Designing a nanobody against Cmr5

A tryptophan on a helix of Cmr5, with arginine, lysine and acidic side chains nearby, is the landmark of this binding site. The target is the CRISPR type III-B/RAMP module-associated protein Cmr5 from Chloroflexota, possibly one domain of it, and the binder is a nanobody. All structures and binding effects here are computed, and none has been checked by experiment.

Target sequence: MSTRQTQEQERAAQAWKDVRDDVKGKKEFASEYKALAASAPADIQTNGLGQTLAFWLSKGKGEHKTLYRHLSTWVVQKMGQGDDLLRWITQTDSTRYRQATVESLAFLGWLKRFAQAEL

Starting nanobody: EVQLVESGGGLVQPGGSLRLSCAASGRTFSTVAMGWYRQAPGKGRELVAGIRTVNGDTGYADSVKGRFTISRDNAKNTLYLQMNSLRPEDTAVYYCAFYSIVPVGDDFDLKRYWGQGTLVTVSS

The predicted pose of the binder on its target:
Amino acid sequence: MSTRQTQEQERAAQAWKDVRDDVKGKKEFASEYKALAASAPADIQTNGLGQTLAFWLSKGKGEHKTLYRHLSTWVVQKMGQGDDLLRWITQTDSTRYRQATVESLAFLGWLKRFAQAEL
Amino acid sequence: EVQLVESGGGLVQPGGSLRLSCAASGRTFSTVAMGWYRQAPGKGRELVAGIRTVNGDTGYADSVKGRFTISRDNAKNTLYLQMNSLRPEDTAVYYCAFYSIVPVGDDFDLKRYWGQGTLVTVSS
Repeated sequence: MSTRQTQEQERAAQAWKDVRDDVKGKKEFASEYKALAASAPADIQTNGLGQTLAFWLSKGKGEHKTLYRHLSTWVVQKMGQGDDLLRWITQTDSTRYRQATVESLAFLGWLKRFAQAEL
Repeated sequence: EVQLVESGGGLVQPGGSLRLSCAASGRTFSTVAMGWYRQAPGKGRELVAGIRTVNGDTGYADSVKGRFTISRDNAKNTLYLQMNSLRPEDTAVYYCAFYSIVPVGDDFDLKRYWGQGTLVTVSS
């Protein structure tokens, strides 16, 4: 099994757990999370990771906070630094910022796929 | 490429127990998640219990926590659902599902496989 395939399996398995445990079965919340997850990759590509994350936190809505938590927990774990994604990327160099963006987009792709499948 | 066959459904009294099995055949190497779903008459299909391949962690719908247990036997390629303290509202067709990732060009996509379903009826 290739290293790339193993990484994608890990992303997918975590995305499954996130949707399964925190979103599924919560009717209107699940629909809002699904819509946000569907738009999130484009929002990051258009506005950048930091601005998108700051916007989600400023909204105060449950689905934005939940998607933030899913993404922050995953990316911080994979990058091995800190305990909060937005705080960490505002203090890091451009190389690590780009790596965090790539990982964020890769993980969000699986959150979007599982949200479409389950919600 | 993956075929799923459920068994173990039937008629049971309230408070009774059933054990569902889902035998998987075909290639399962890229499976990342497995679950049991149910569909009551006139309702959508809902997730009842799930288990991840990587570390076997489990999750349950609130309506079945403490009563249902998901497990698997990798040697037999079989997923189980132990259903205890059954209630009339548990009446449904139960389906197993496997999620696999598959290569598509230079990327990966998600594929979900369903079984045919097995009927569970909980009635006096």

Numbering is sequential along each chain, with no antibody scheme. The nanobody's CDR1 and CDR2 loops face the helix bearing the target's Trp16, while CDR3 also reaches the target's Trp110, Arg113, Phe114 and Glu118. Each variant is made from the best design so far, called the baseline, and compared with it.

1. V32I/Y99K/V104G gives much lower predicted affinity. In the baseline, Val32 of CDR1 rests on the target's Gln9 and Ala13, while Val104 of CDR3 makes no lasting contact. Tyr99, also in CDR3, lies against the target's Trp16, Phe114, Ala117 and Glu118 and hydrogen bonds to that glutamate. Lysine could pair with an acid but offers no ring to the aromatic residues, a plausible cost. The variant has no reliable pose to confirm this.

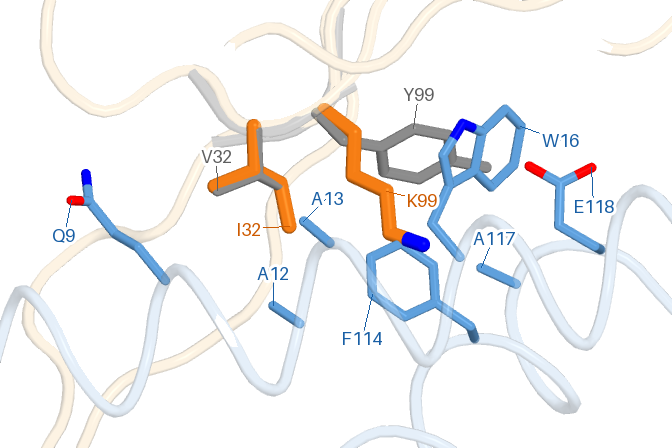
V32I and Y99K laid onto the earlier pose near the target's Ala13, Trp16, Phe114 and Glu118, with old side chains gray, new ones orange and target residues blue. Only one of the repeated predictions is pictured each time, with dashes for its possible hydrogen bonds; some don't hold up in repeat predictions, and the text doesn't count them.

2. With D57W/D109Y, predicted affinity falls. Asp57 in CDR2 forms salt bridges with the target's Lys17 and Arg20, and Asp109 in CDR3 forms one with its Arg113. The new tryptophan only leans on Lys17, and the tyrosine grazes the target's Trp110. The binder's Asp107 also loses its bridge to the target's Arg4. Modest new packing elsewhere apparently cannot repay the lost charge pairing.

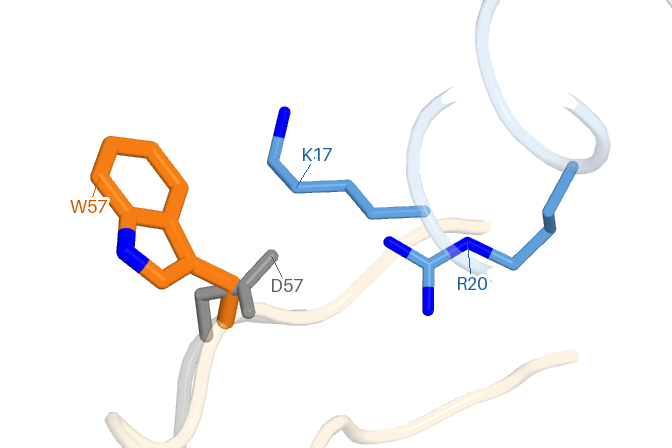
D57W beside the target's Lys17 and Arg20.

3. V54L/L110N is predicted to be severely damaging. Val54 in CDR2 only brushes the target's Ala13, but Leu110 in CDR3 nestles against the target's Trp110, Arg113 and Phe114. A small polar amide is a poor match for those rings, making Asn110 the likelier culprit, although the variant yields no trustworthy pose.

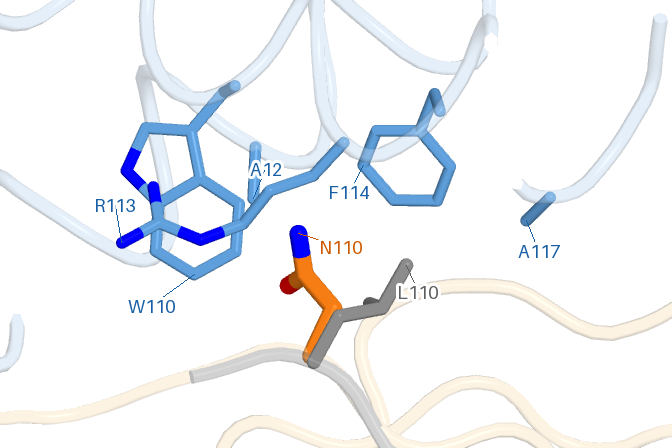
L110N laid onto the earlier pose near the target's Trp110, Arg113 and Phe114.

4. Predicted affinity falls sharply for A33T/G59V. Ala33 in CDR1 sits directly against the target's Trp16, and Gly59 in CDR2 skims its Arg20 and Asp21. Both substitutions put a branched side chain where there was little or none. Crowding is a reasonable guess, but the complex cannot be modelled with confidence.

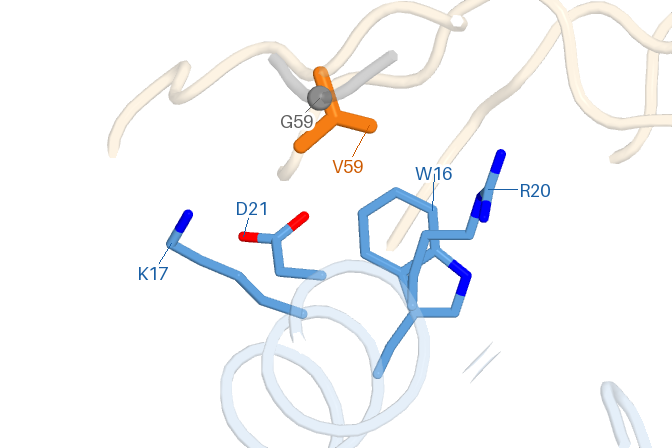
G59V with the target's Trp16, Lys17, Arg20 and Asp21.

5. For G59R/F108W, predicted affinity is far lower. Phe108 in CDR3 normally fits among the target's Arg4, Gln5, Glu8 and Trp110, with a backbone hydrogen bond to its Arg113. The variant adopts a different pose, in which Trp108 meets the target's Leu57, Asp84, Leu86 and Arg87 and the binder's Arg59 finds no stable partner. Either enlargement may be too much for the original fit.

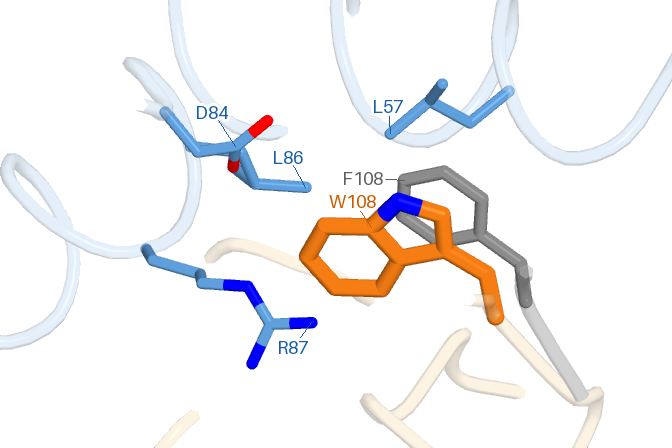
F108W near the target's Leu57, Asp84, Leu86 and Arg87, with the old binder laid onto the new pose.

6. M34K/K111E raises predicted affinity. Position 34 in CDR1 barely reaches the target's Trp16 as either methionine or lysine, and position 111 in CDR3 has no steady partner before or after. The contacts do not explain the gain. Both substitutions enter the baseline.

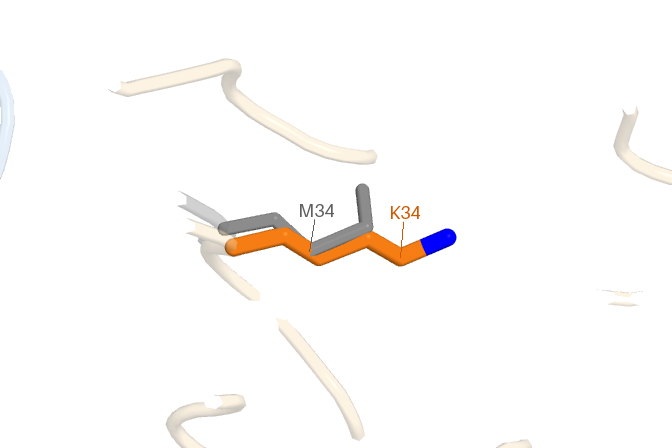
M34K, with no target residue close enough to be drawn.

7. I51E/D109L is predicted to be tolerated, with affinity about unchanged. Position 51 in CDR2 remains at the fringe of the target's Trp16 and Arg20. Leu109 gives up the salt bridge to the target's Arg113, but the binder's Asp107 switches to that arginine from Arg4 and leaves the like charge of the target's Glu8. One acid may be covering for another. Neither substitution is kept.

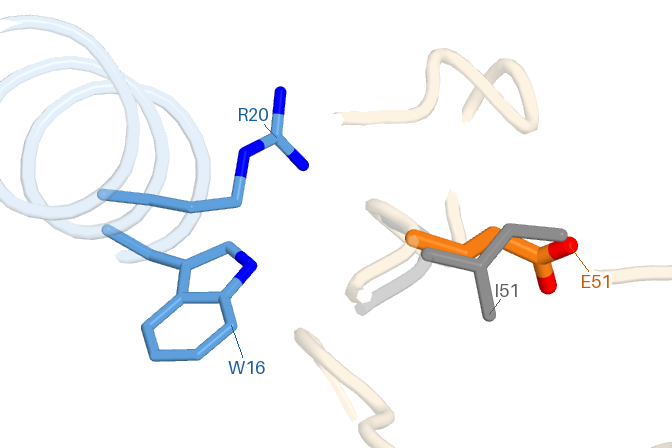
I51E near the target's Trp16 and Arg20.

8. Predicted affinity rises with F29D/K34M/E111K. The last two substitutions restore the starting residues, so this new baseline differs from the start by F29D alone, which isolates it as beneficial. In CDR1, Phe29 lightly touches the target's Gln5 and Gln9, and Asp29 just as lightly touches its Met1 and Gln9. An acid may suit this polar edge better than a ring, but no new bond accounts for the gain.

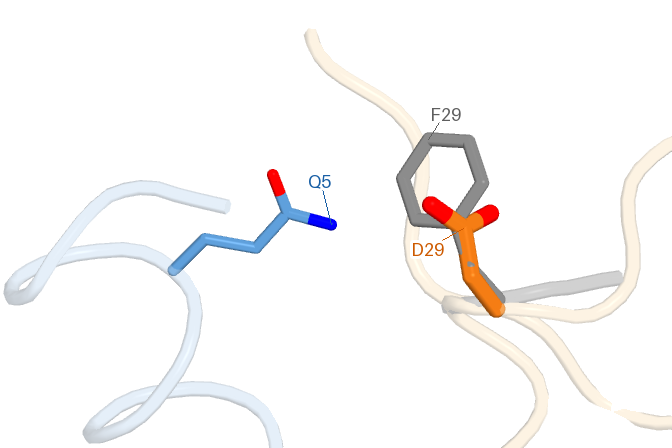
F29D near the target's Gln5.

9. S30M/L110K/R112I lowers predicted affinity greatly, and no dependable pose emerges. Ser30 in CDR1 is now only marginally in contact with the target's Gln5 and Gln9, while Arg112 in CDR3 hydrogen bonds to the backbone of its Ala117, which an isoleucine side chain cannot do. Lysine in place of Leu110 would bring a positive charge to the target's aromatic patch and Arg113. Any of these could contribute.

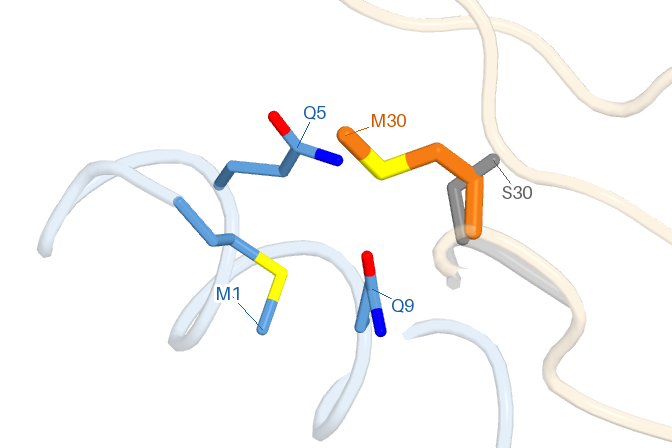
S30M laid onto the earlier pose near the target's Met1, Gln5 and Gln9.

10. D29E/D57Q/D107T is predicted to be highly damaging. Glu29 keeps the faint contacts of the aspartate. Gln57 still lies against the target's Lys17 but loses both the salt bridge and the backbone hydrogen bond to its Arg20. Thr107 hardly reaches the target's Arg4, formerly a salt-bridge partner. Releasing both arginines probably outweighs any relief from repulsion by the target's Asp21 and Glu8.

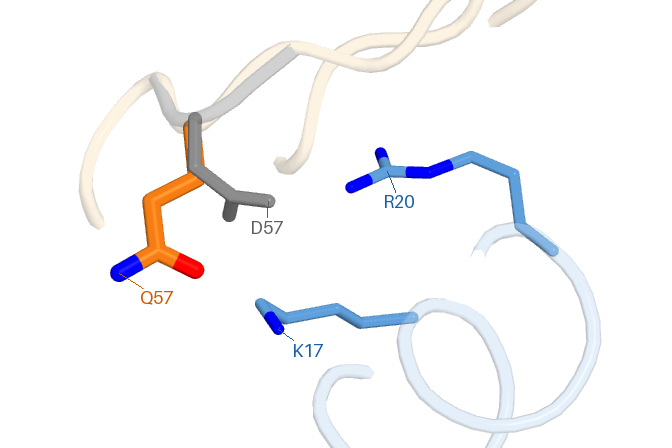
D57Q beside the target's Lys17 and Arg20.

11. Under G50E/I101A, predicted affinity falls steeply. Gly50 in CDR2 lies at the margin of the target's Trp16 and Arg20, and Ile101 in CDR3 fills the space between its Glu8, Gln9 and Trp110. Glutamate may crowd the first spot and alanine underfill the second, though no credible pose is available to tell.

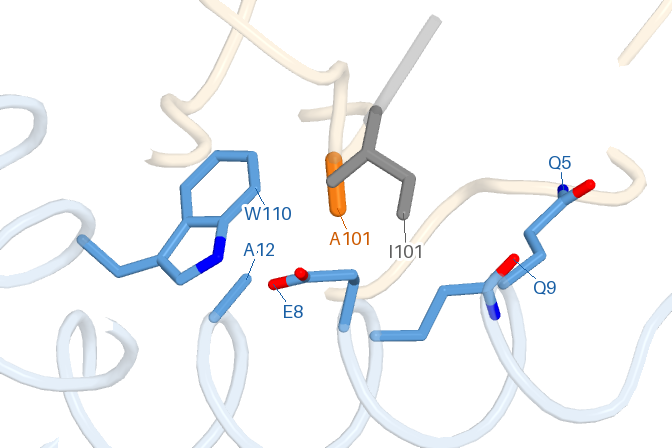
I101A laid onto the earlier pose near the target's Glu8, Gln9 and Trp110.

12. R52V/D57S/D106G leaves predicted affinity about level. In CDR2, Val52 retains the arginine's packing on the target's Ala13 and Trp16 but drops its contacts with Gln14 and Lys17. Ser57 trades the salt bridge to the target's Arg20 for a hydrogen bond and keeps the backbone bond, while the binder's Gly50 gains a backbone bond to the same arginine. Position 106 in CDR3 holds the target's Arg4 through the backbone, as glycine still can. Preserved hydrogen bonding may explain the tolerance. The baseline stands.

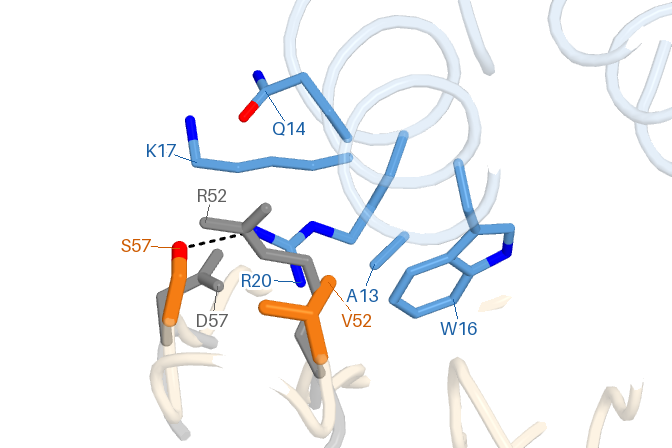
R52V and D57S with the target's Ala13, Gln14, Trp16, Lys17 and Arg20.

13. Predicted affinity is lower for V32M/T58A/Y99L. Met32 leaves the target's Gln9 and stretches to its Trp16 and Phe114, while position 58 in CDR2 stays peripheral. Leu99 keeps only the target's Trp16, losing the tyrosine's other packing and its hydrogen bond to Glu118. The binder's Phe108 and Leu110 also slip off the target's Trp110. New polar bonds from the binder's Gly50 and Arg112 seem insufficient to offset the looser core.

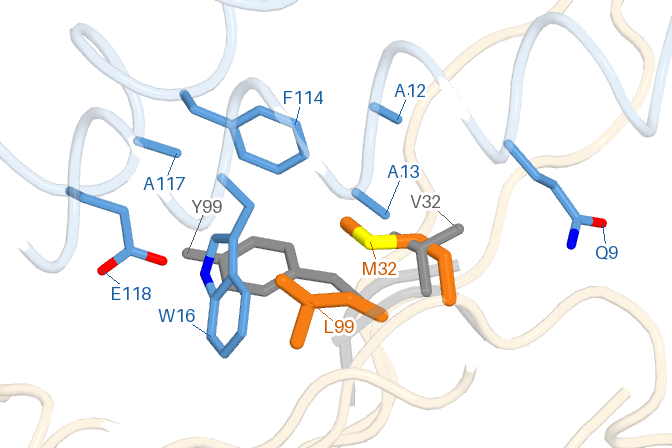
V32M and Y99L with the target's Ala13, Trp16, Phe114 and Glu118.

14. D57W/T58E brings a large fall in predicted affinity. Trp57 spreads over the target's Trp16, Lys17, Arg20 and Asp21 but forfeits the aspartate's polar bonds to Arg20, and Glu58 loses the threonine's slight touch there. The binder's Tyr99 and framework residues Tyr37 and Leu47 lose packing on the target's Trp16, Glu118 and Lys24, respectively. Despite new bonds elsewhere, the bulky ring may be disturbing the surrounding fit.

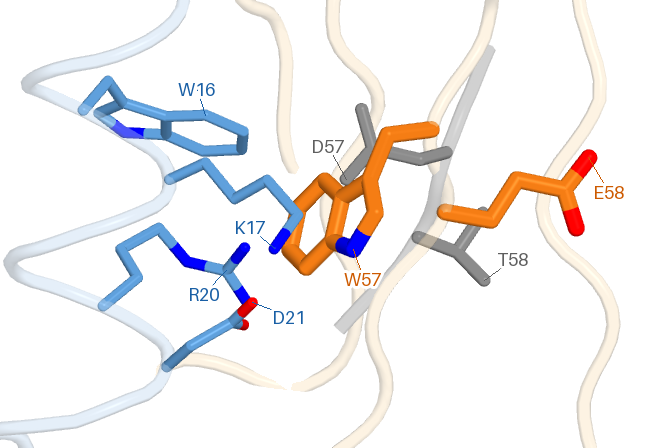
D57W and T58E with the target's Trp16, Lys17, Arg20 and Asp21.

15. With F108Y/L110K, predicted affinity is much lower and the pose is unresolved. Both original residues press on the target's Trp110. Tyrosine adds a hydroxyl to a closely surrounded ring, and lysine again replaces hydrophobic packing with charge. Since Lys110 also appears in variant 9, this result cannot establish that Tyr108 is harmful by itself.

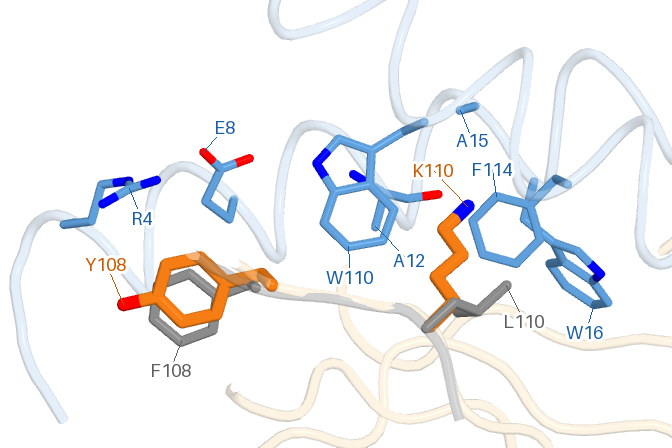
F108Y and L110K laid onto the earlier pose near the target's Glu8, Trp16, Trp110 and Phe114.

16. M34K/R52V is predicted to be advantageous. Lys34, like methionine, scarcely touches the target's Trp16. Val52 packs on that tryptophan alone, giving up the arginine's contacts with Ala13, Gln14 and Lys17, and the binder's Gly50 gains a backbone hydrogen bond to the target's Arg20. Removing a positive charge beside the target's Lys17 may help, but R52V also occurs in the neutral variant 12, and neither substitution is tested alone. Both join Asp29 in the baseline.

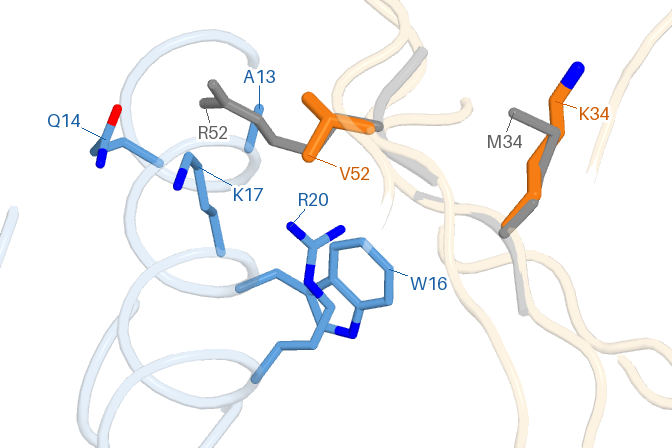
R52V and M34K with the target's Ala13, Gln14, Trp16, Lys17 and Arg20.

17. Predicted affinity falls markedly with D57S/F108H. Ser57 replaces salt bridges to the target's Lys17 and Arg20 with hydrogen bonding to Arg20. His108 keeps most of the phenylalanine's contacts but loses the target's Arg4. The binder's Asp107 and Asp109 lose their salt bridges, and its Leu110 parts from the target's Arg113. Because Ser57 is tolerated in variant 12, the smaller, more polar ring is the stronger suspect, though the backgrounds differ.

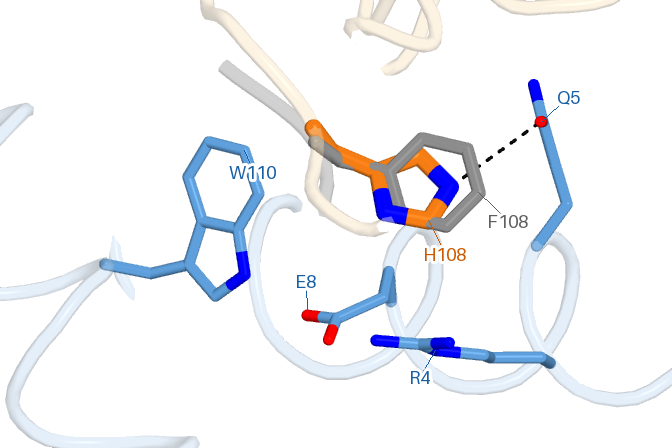
F108H among the target's Arg4, Gln5, Glu8 and Trp110.

The best design is variant 16, which carries F29D/M34K/R52V relative to the start. Its predicted affinity is far higher, and its interface is modelled with confidence.

Final nanobody: EVQLVESGGGLVQPGGSLRLSCAASGRTDSTVAKGWYRQAPGKGRELVAGIVTVNGDTGYADSVKGRFTISRDNAKNTLYLQMNSLRPEDTAVYYCAFYSIVPVGDDFDLKRYWGQGTLVTVSS

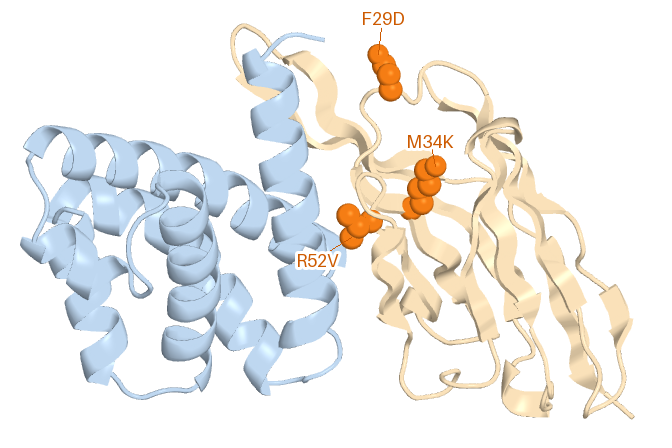
The final complex, with the target pale blue, the binder pale orange and side chains that differ from the start as orange spheres.

The predictions favor a binder that covers the target's Trp16, Trp110 and Phe114 with closely fitted hydrophobic side chains: tyrosine at 99, isoleucine at 101, phenylalanine at 108 and leucine at 110, supported by small residues at 32 and 33. Tyr99 and the framework's Tyr37 also supply hydrogen bonds to the target's Glu118.

Around this core, the target's Arg4, Lys17, Arg20 and Arg113 are matched by aspartates at binder positions 57, 107 and 109. Some of these can be spared, apparently when another bond compensates. The predicted gains come at the margins, from aspartate at 29 and from lysine at 34 together with valine at 52.

The models argue against polar or charged residues at binder position 110, replacing the rings at 99 and 108, shrinking Ile101, placing tryptophan at 57, and adding bulk at Gly50 or Gly59. Each warning rests on variants with several substitutions, so its assignment to one position remains an inference.